The target is a CYTH domain-containing protein from Bacteroidota.

Target sequence: METREIRWFSTEPFNKIETTFNRLFAGSIIEEPERLDTYLYTSCNEVNIKIRDGQLDIKKRTSEPKSRIKIGSNGGYAEKWIKWSIDNPLHVRPSEHWYEVRKQRKLVFLDEHNKIMSYKEDDSKPIGLQIELTNLCVDEKTFHSIALEWTSKEYNQNDEILENLLKDSELKLLQSMGYPEYLSTIVNKPLALLEF

Starting nanobody, numbered sequentially rather than by an antibody scheme: EVQLQASGGGFVQPGGSLRLSCAASGATDNAKAAGWFRQAPGKEREFVSAINLVFDGLHYYADSVKGRFTISRDNSKNTVYLQMNSLRAEDTATYYCAWKALLDDGSDKTYWGQGTQVTVSS

Folding the sequences together gives this model.
């Protein structure tokens, strides 16, 4: 499955965006319970390997790195990914190569025309845009993320609903990255921070 | 092009304090991390401290300096500081600051300052 994603991470809550998200999408927000994703740290930003509930997910970035786009009044780095999922009962423990990421997500789904959709957990994931707000905990440190993920081939990142959501927002360009880069940035490996 | 100026070194007695500064000029808006390394004569360069410039509050220290040294930054001046307290003779070295920035082509580059001498002796 191919996706196009824009993701930002922060140590500070995205309070203004969350307030707007709750207002714009009231009644359509899916609030997931806390879950555990376990990521393999590879120092390679093109490959994302994670385990969730015995499912192995492998993502490969197919786009050029740091493809800058404008969305609303903000900049972000758009990425294209191809995903494979394998049912494999792997049991991994925290180690210097595997990192536990505890996530609590709020989601809304929009169709290919950026109209709000109903989505149930038992249904196939809709074609369109997923907007995700996530609280993250890695090594007892709290982070926050916002992601826009398109599963459709057609998309409109200049749509009024996205401009309204991200207007006057706290997003910074350097905070825009995928999970592999995020993990490499936050782990306690000071030589990796300065030797890249 | 980022240029780094390290300063604040000098002579101090054991138990004393010094504060190093690393001032960056040029394309500093794309800075991802900064830090300090040191090199004593006849020894390999060693890591001292680093600060994450993307995510606030993430600071890193070599075990030999934890609790004595504190890294910090001033965003308005593009300057990173190393406060060195309870200095010991083994802290004597040339201290180099380093700065990692994201380039326009999406790659990272590490820049190095010229170094500043710290001498701890009675």
């Amino acid at each position: 499955m191919e996706t196009r994603e824009i993701r930002w991470f922060s140590t500070e809550p995205f309070n203004k965006i969350e307030t707007t998200f709750n207002r714009l999408f009231a009644g359509s927000i899916i609030e997931e319970p806390e879950r555990l994703d376990t990521y393999l740290y590879t120092s390679c930003n093109e490959v994302n390997i994670k385990i969730r509930d015995g499912q192995l997910d492998i993502k490969k970035r197919t786009s050029e790195p740091k493809s800058r786009i404008k969305i609303g009044s903000n900049g972000g780095y758009a990425e294209k990914w191809i995903k494979w999922s394998i049912d494999n009962p792997l049991h991994v423990r925290p180690s210097e190569h595997w990192y536990e990421v505890r996530k609590q997500r709020k989601l809304v789904f929009l169709d290919e025309h950026n109209k709000i959709m109903s989505y149930k957990e038992d249904d196939s994931k809709p074609i369109g845009l997923q907007i995700e707000l996530t609280n993250l905990c890695v090594d007892e440190k709290t982070f926050h993320s916002i992601a826009l993920e398109w599963t459709s081939k057609e998309y409109n990142q200049n749509d009024e609903i996205l401009e309204n959501l991200l207007k006057d927002s706290e997003l910074k360009l350097l905070q825009s990255m995928g999970y592999p880069e995020y993990l490499s940035t936050i782990v306690n490996k000071p030589l990796a921070l300065l030797e890249f | 092009e980022v240029q780094l100026q390290a300063s604040g070194g000098g002579f101090v007695q054991p138990g004393g304090s010094l504060r190093l500064s690393c001032a960056a000029s040029g394309a500093t808006d794309n800075a991802k991390a900064a830090g300090w390394f040191r090199q004593a004569p006849g020894k390999e360069r060693e890591f001292v401290s680093a600060i994450n410039l993307v995510f606030d509050g993430l600071h890193y220290y070599a075990d030999s300096v934890k609790g004595r040294f504190t890294i910090s930054r001033d965003n308005s001046k593009n300057t990173v500081y190393l406060q060195m307290n309870s200095l010991r003779a083994e802290d004597t070295a040339t201290y180099y600051c380093a700065w990692k920035a994201l380039l326009d082509d999406g790659s990272d580059k590490t820049y190095w300052g010229q170094g500043t001498q710290v001498t701890v002796s009675s």

All structures and outcomes here are computed, so experiments might show something different.

## Trial 1

Q: Would swapping the starting design for G35W + K100F improve our predicted hit?

A: No, a setback. In CDR1, W35 reaches target A192, but in CDR3, F100 gives up the lysine's hydrogen bond to the A192 backbone and its packing on target L193. The binder shifts, and framework F37 leaves target L194. The new contact apparently cannot repay these losses.

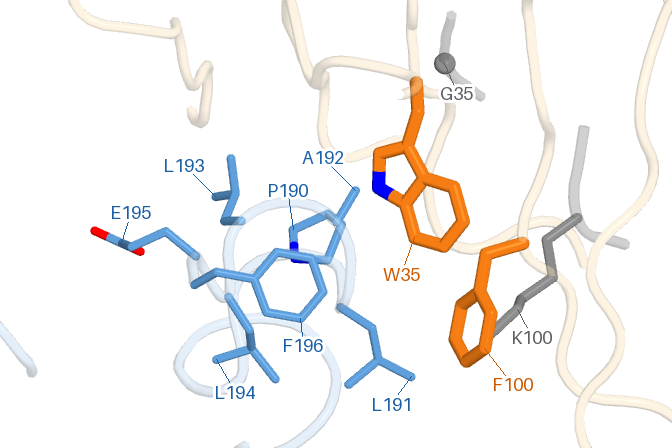
G35W + K100F near target A192, L193 and L194, with old side chains gray, new ones orange and target residues blue. Here and below, any dashes link polar atoms that lie close in one sampled model; the text counts only contacts that most of the models share.

## Trial 2

Q: Is predicted binding preserved with D29P + A34Y + L102Y?

A: No, it is greatly reduced. Neither CDR1 mutation makes a steady contact. In CDR3, Y102 hydrogen-bonds to target E181 but loses the leucine's contact with target Y77, while binder K100 leaves target L193. These changes hardly explain so large a drop.

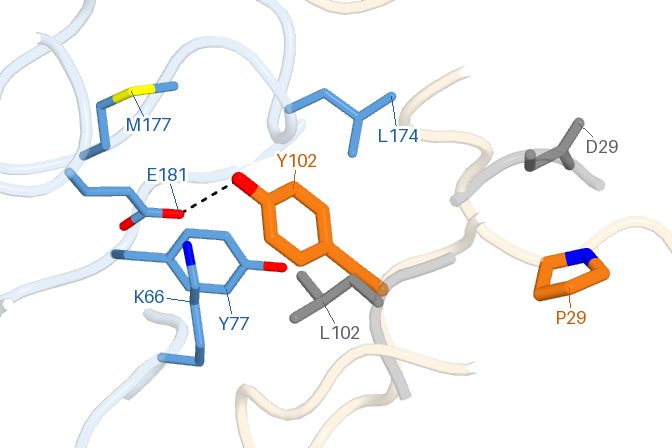
D29P + L102Y near target K66, Y77, L174 and E181.

## Trial 3

Q: Is F55Y + L58Q predicted to bind more strongly?

A: No, it appears far weaker, with no reliable binding pose. Both mutations are in CDR2. In the current lead, still the starting design, F55 nestles among target residues including F9, F143, Y182 and I186, and L58 lies against target K141, F143 and I186. An added hydroxyl or amide may fit poorly on this largely hydrophobic patch.

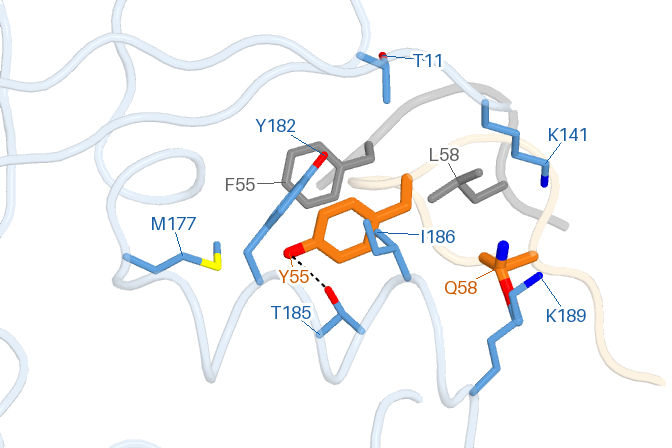
F55Y + L58Q near target K141, Y182 and I186.

## Trial 4

Q: If we introduce N52D + F55P + G106N, should we expect improvement?

A: No, expect a steep decline, with no convincing pose. In CDR2, aspartate cannot donate the hydrogen bond that N52 likely gives the target T185 backbone, and proline removes F55's ring while constraining the loop. Either could outweigh the change at G106, a CDR3 residue that only grazes target K66.

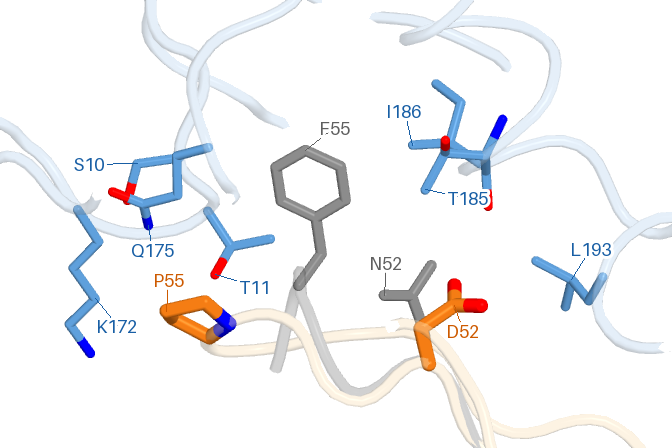
N52D + F55P laid onto the earlier pose, near target S10, T11 and T185.

## Trial 5

Q: By our best estimate, does D56L + D108M + T110L strengthen, weaken or preserve binding?

A: It weakens it greatly, by this estimate. All three positions start with little or no contact. In CDR2, L56 gains a backbone hydrogen bond to target T11; in CDR3, M108 brushes target F196 and L110 meets target L194. Binder K32 ends up near the like-charged target K66, but the contacts leave the size of the loss unexplained.

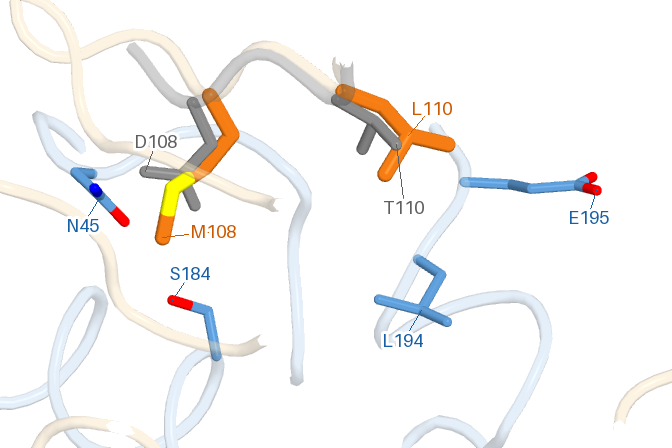
D108M + T110L near target L194 and E195, with the old binder laid onto the new pose.

## Trial 6

Q: Would replacing the current lead with K32T + F55Y + L102F give a better predicted hit?

A: No, a major setback, and the model finds no dependable pose. CDR1 loses the charge behind K32's salt bridge to target E181, while larger side chains replace the well-packed F55 and L102. Both variants carrying F55Y lose their pose, though neither isolates it.

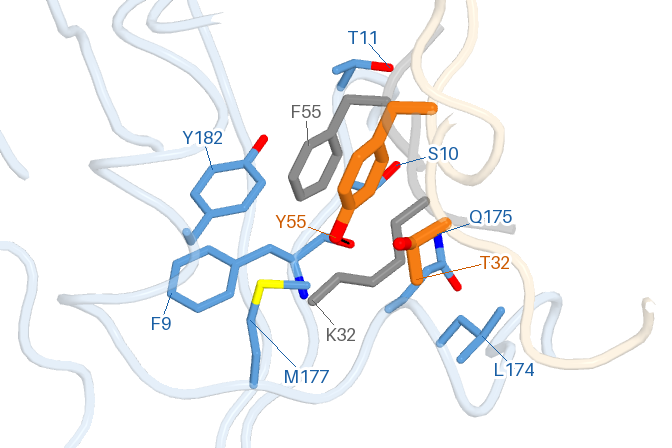
K32T + F55Y near target F9, L174 and Y182.

## Trial 7

Q: Does modelled binding survive D56Q + L58W + L102T?

A: No, it falls sharply, and the pose becomes uncertain. D56 has little contact to lose. Tryptophan may crowd L58's site, and threonine may be too short and polar to replace L102 against target K66, Y77 and L174.

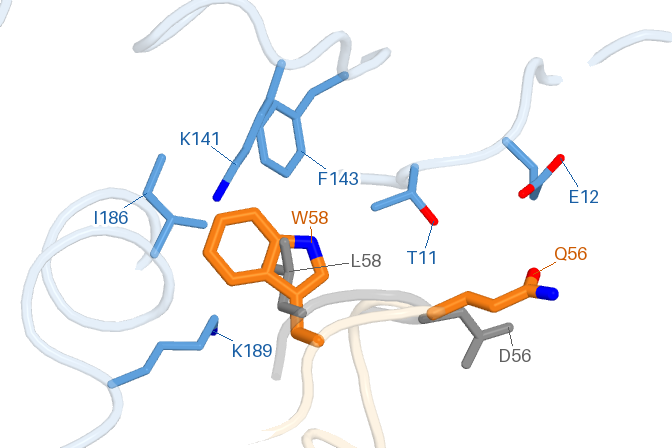
D56Q + L58W near target T11, K141, F143 and I186.

## Trial 8

Q: Is G35D + F55L + A98D predicted to bind more tightly?

A: No, it appears weaker. D35 forms a salt bridge with target K189, while D98 in CDR3 finds no partner. L55 keeps part of the phenylalanine's site but loses target T11, F143, M177 and I186. The binder shifts, and its F37, L58 and K100 also shed contacts, so lost packing plausibly outweighs the salt bridge.

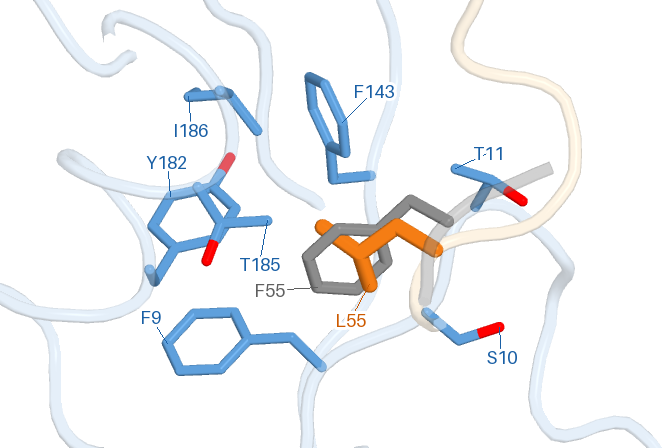
F55L near target F9, F143, Y182 and I186.

## Trial 9

Q: Should we expect V54I + L58K + G106P to improve the binder?

A: No, expect a large decline, without a trustworthy pose. Isoleucine adds bulk where V54 in CDR2 meets target Q175, lysine brings a positive charge near target K141, and proline restricts CDR3. Any of these could be responsible.

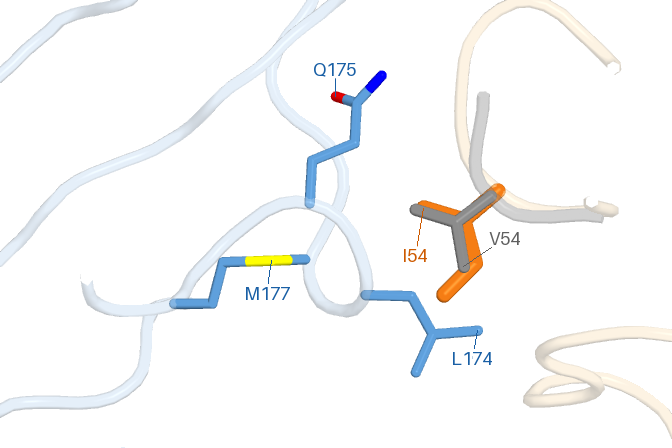
V54I laid onto the earlier pose, near target L174, Q175 and M177.

## Trial 10

Q: What is the estimated effect of G35S + F55Q + G106D on binding?

A: It strengthens it, by this estimate, and the variant becomes the current lead. Q55 trades much of the ring's packing for hydrogen bonds to target Y182 and the backbone of target F9 and T11. D106 rests against target K66, forms a salt bridge with target R68 and hydrogen-bonds to target Y77. S35 touches target F196.

The binder shifts, losing the K32 salt bridge and the N52 hydrogen bond. Well-matched polar contacts seem to more than compensate, although no single mutation can take the credit.

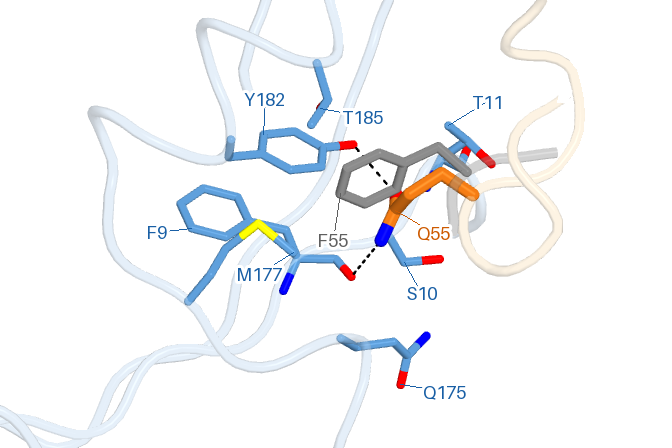
F55Q near target F9, S10, T11 and Y182.

## Trial 11

Q: Would moving from the current lead to A33Y + D56Y improve our predicted hit?

A: Yes, an improvement, and both mutations are carried forward. In CDR1, Y33 extends the alanine's contact with target L193 to A192. Y56 keeps the current lead's backbone hydrogen bond to target T11 and lies against target E12, where an aspartate could be repelled. Framework F47 leaves target L194, but the added packing apparently matters more.

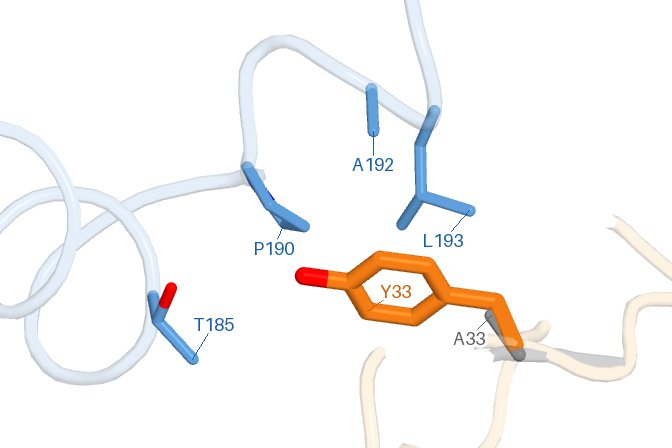
A33Y near target A192 and L193.

## Trial 12

Q: Is computed binding preserved with D106I + T110D?

A: No, it drops steeply. I106 loses all of the aspartate's contacts with target K66, R68 and Y77, and D110 makes no steady contact. As the binder shifts, its D108 loses a salt bridge to target K66 and its K100 releases target A192. This suggests that D106 anchors CDR3, though T110D may contribute to the loss.

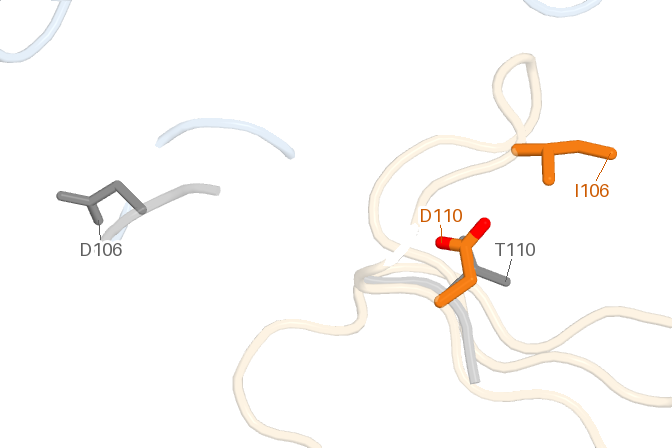
D106I + T110D, with the old binder laid onto the new pose and no target residue close enough to draw.

## Trial 13

Q: Is K32H + L58Y predicted to bind more strongly?

A: No, it appears much weaker, with no credible pose. Histidine should ease K32's repulsion from target K66, but may disturb its packing on target L174. Tyrosine may be too large where L58 now sits, against target T11 and I186.

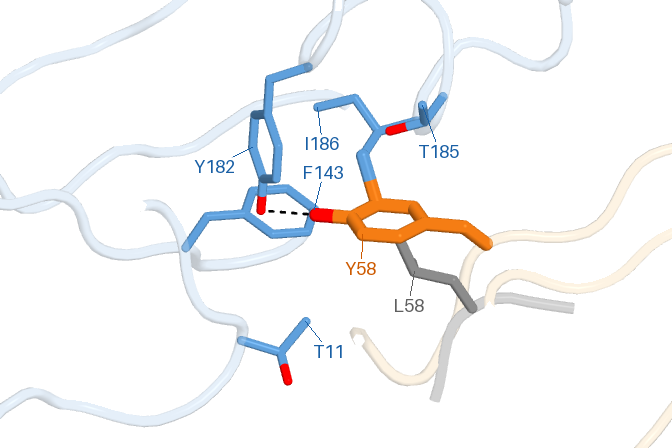
L58Y near target T11, F143 and I186.

## Trial 14

Q: If we introduce N30D + N52T + L58V, should we expect a better binder?

A: No, expect a much poorer one, lacking a reliable pose. N30 in CDR1 and N52 only skim target L174 and T185, respectively. Suspicion therefore falls on the shorter valine at 58, although the asparagines could help shape their loops.

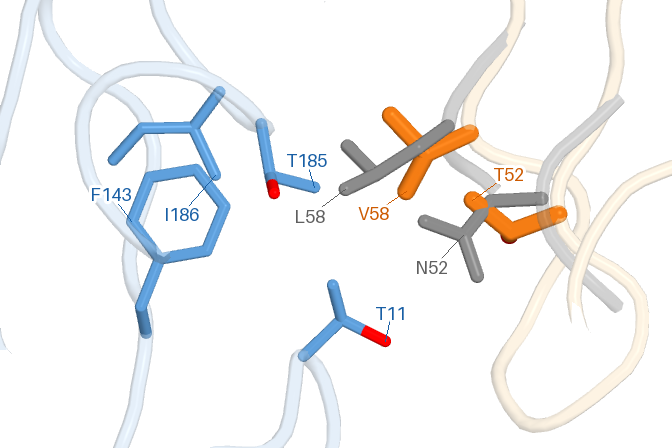
N52T + L58V laid onto the earlier pose, near target T11, T185 and I186.

## Trial 15

Q: Would we estimate that K32Y + Q55L + D106I strengthens, weakens or preserves binding?

A: It weakens it severely, by this estimate, and no pose is convincing. Besides placing a ring at 32, the variant strips the polar groups from Q55 and D106. Hydrophobic side chains cannot reproduce their hydrogen bonds or the salt bridge to target R68, which likely explains the loss.

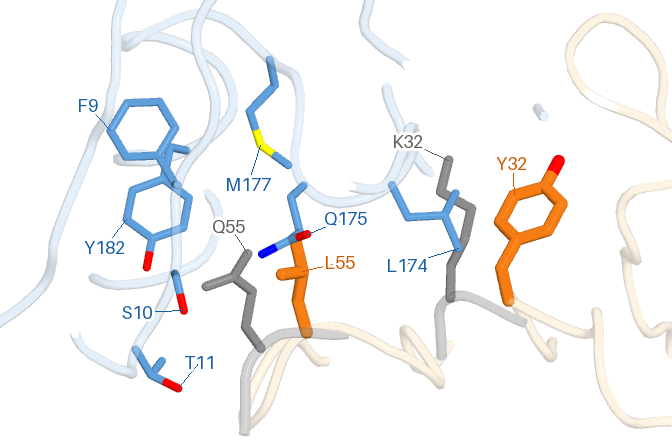
K32Y + Q55L near target F9, T11, L174 and Y182.

## Trial 16

Q: Would exchanging the current lead for Y33H + Q55A + D104P improve our predicted hit?

A: No, a large setback, with the pose left uncertain. Alanine lacks Q55's hydrogen-bonding amide, and histidine offers target A192 and L193 a smaller ring. D104 only brushes target R68, but proline there could reshape CDR3 near D106.

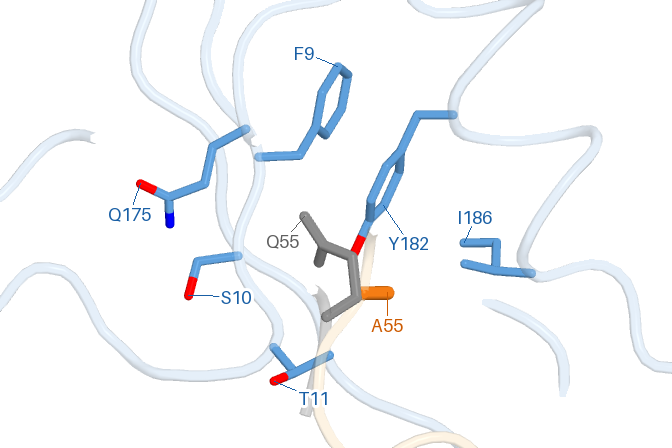
Q55A near target F9, T11 and Y182.

## Trial 17

Q: Does predicted binding hold up with A50W + D108Q?

A: No, it is greatly reduced. In CDR2, W50 adds target P190 to the alanine's contact with L193, but binder Y33 loses L193 and binder K100 loses its bond to target A192, suggesting crowding. Q108 also gives up the salt bridge to target K66, so either mutation could be to blame.

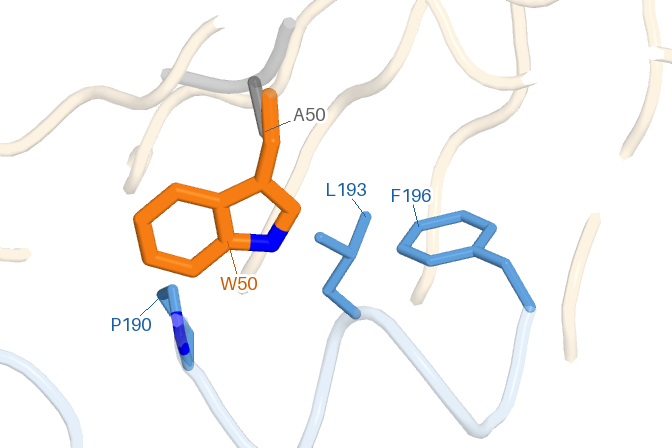
A50W near target P190, L193 and F196.

## What this target favors

The best design comes from trial 11 and carries A33Y + G35S + F55Q + D56Y + G106D. Its modelled interface is confident, and it is predicted to bind better than the starting design.

Final sequence: EVQLQASGGGFVQPGGSLRLSCAASGATDNAKYASWFRQAPGKEREFVSAINLVQYGLHYYADSVKGRFTISRDNSKNTVYLQMNSLRAEDTATYYCAWKALLDDDSDKTYWGQGTQVTVSS

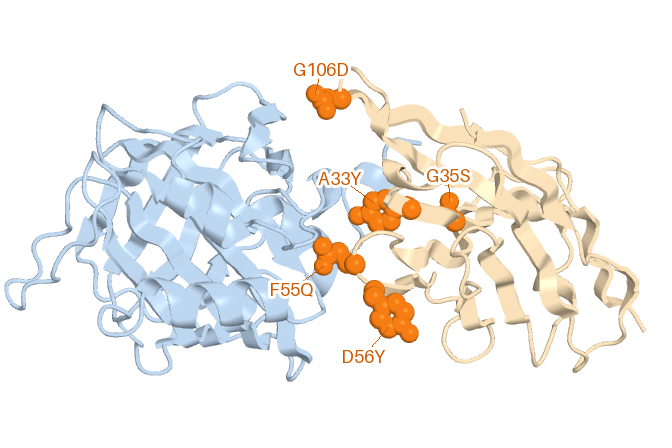
The final complex, with the target pale blue, the binder pale orange and side chains that differ from the start as orange spheres.

The predictions favor two polar anchors on the binder. Glutamine at 55 hydrogen-bonds to target Y182 and the backbone of F9 and T11, while aspartates at 106 and 108 meet the target's basic patch at R68 and K66. Packing surrounds them: binder Y56 on target E12, L58 on target T11 and I186, and V54 and L102 on target L174. The target's C-terminal stretch, P190 to F196, suits aromatic partners at binder positions 33, 37, 47, 60 and 112, with K100 bonding to the target A192 backbone.

Because mutations are tested in groups, the cautions are inferences. The predictions favor keeping leucine at 58, since every variant replacing it loses its pose, and keeping small residues at 35 and 50. They argue against hydrophobic replacements for Q55 or D106, and against gaining a new contact at the cost of several established ones.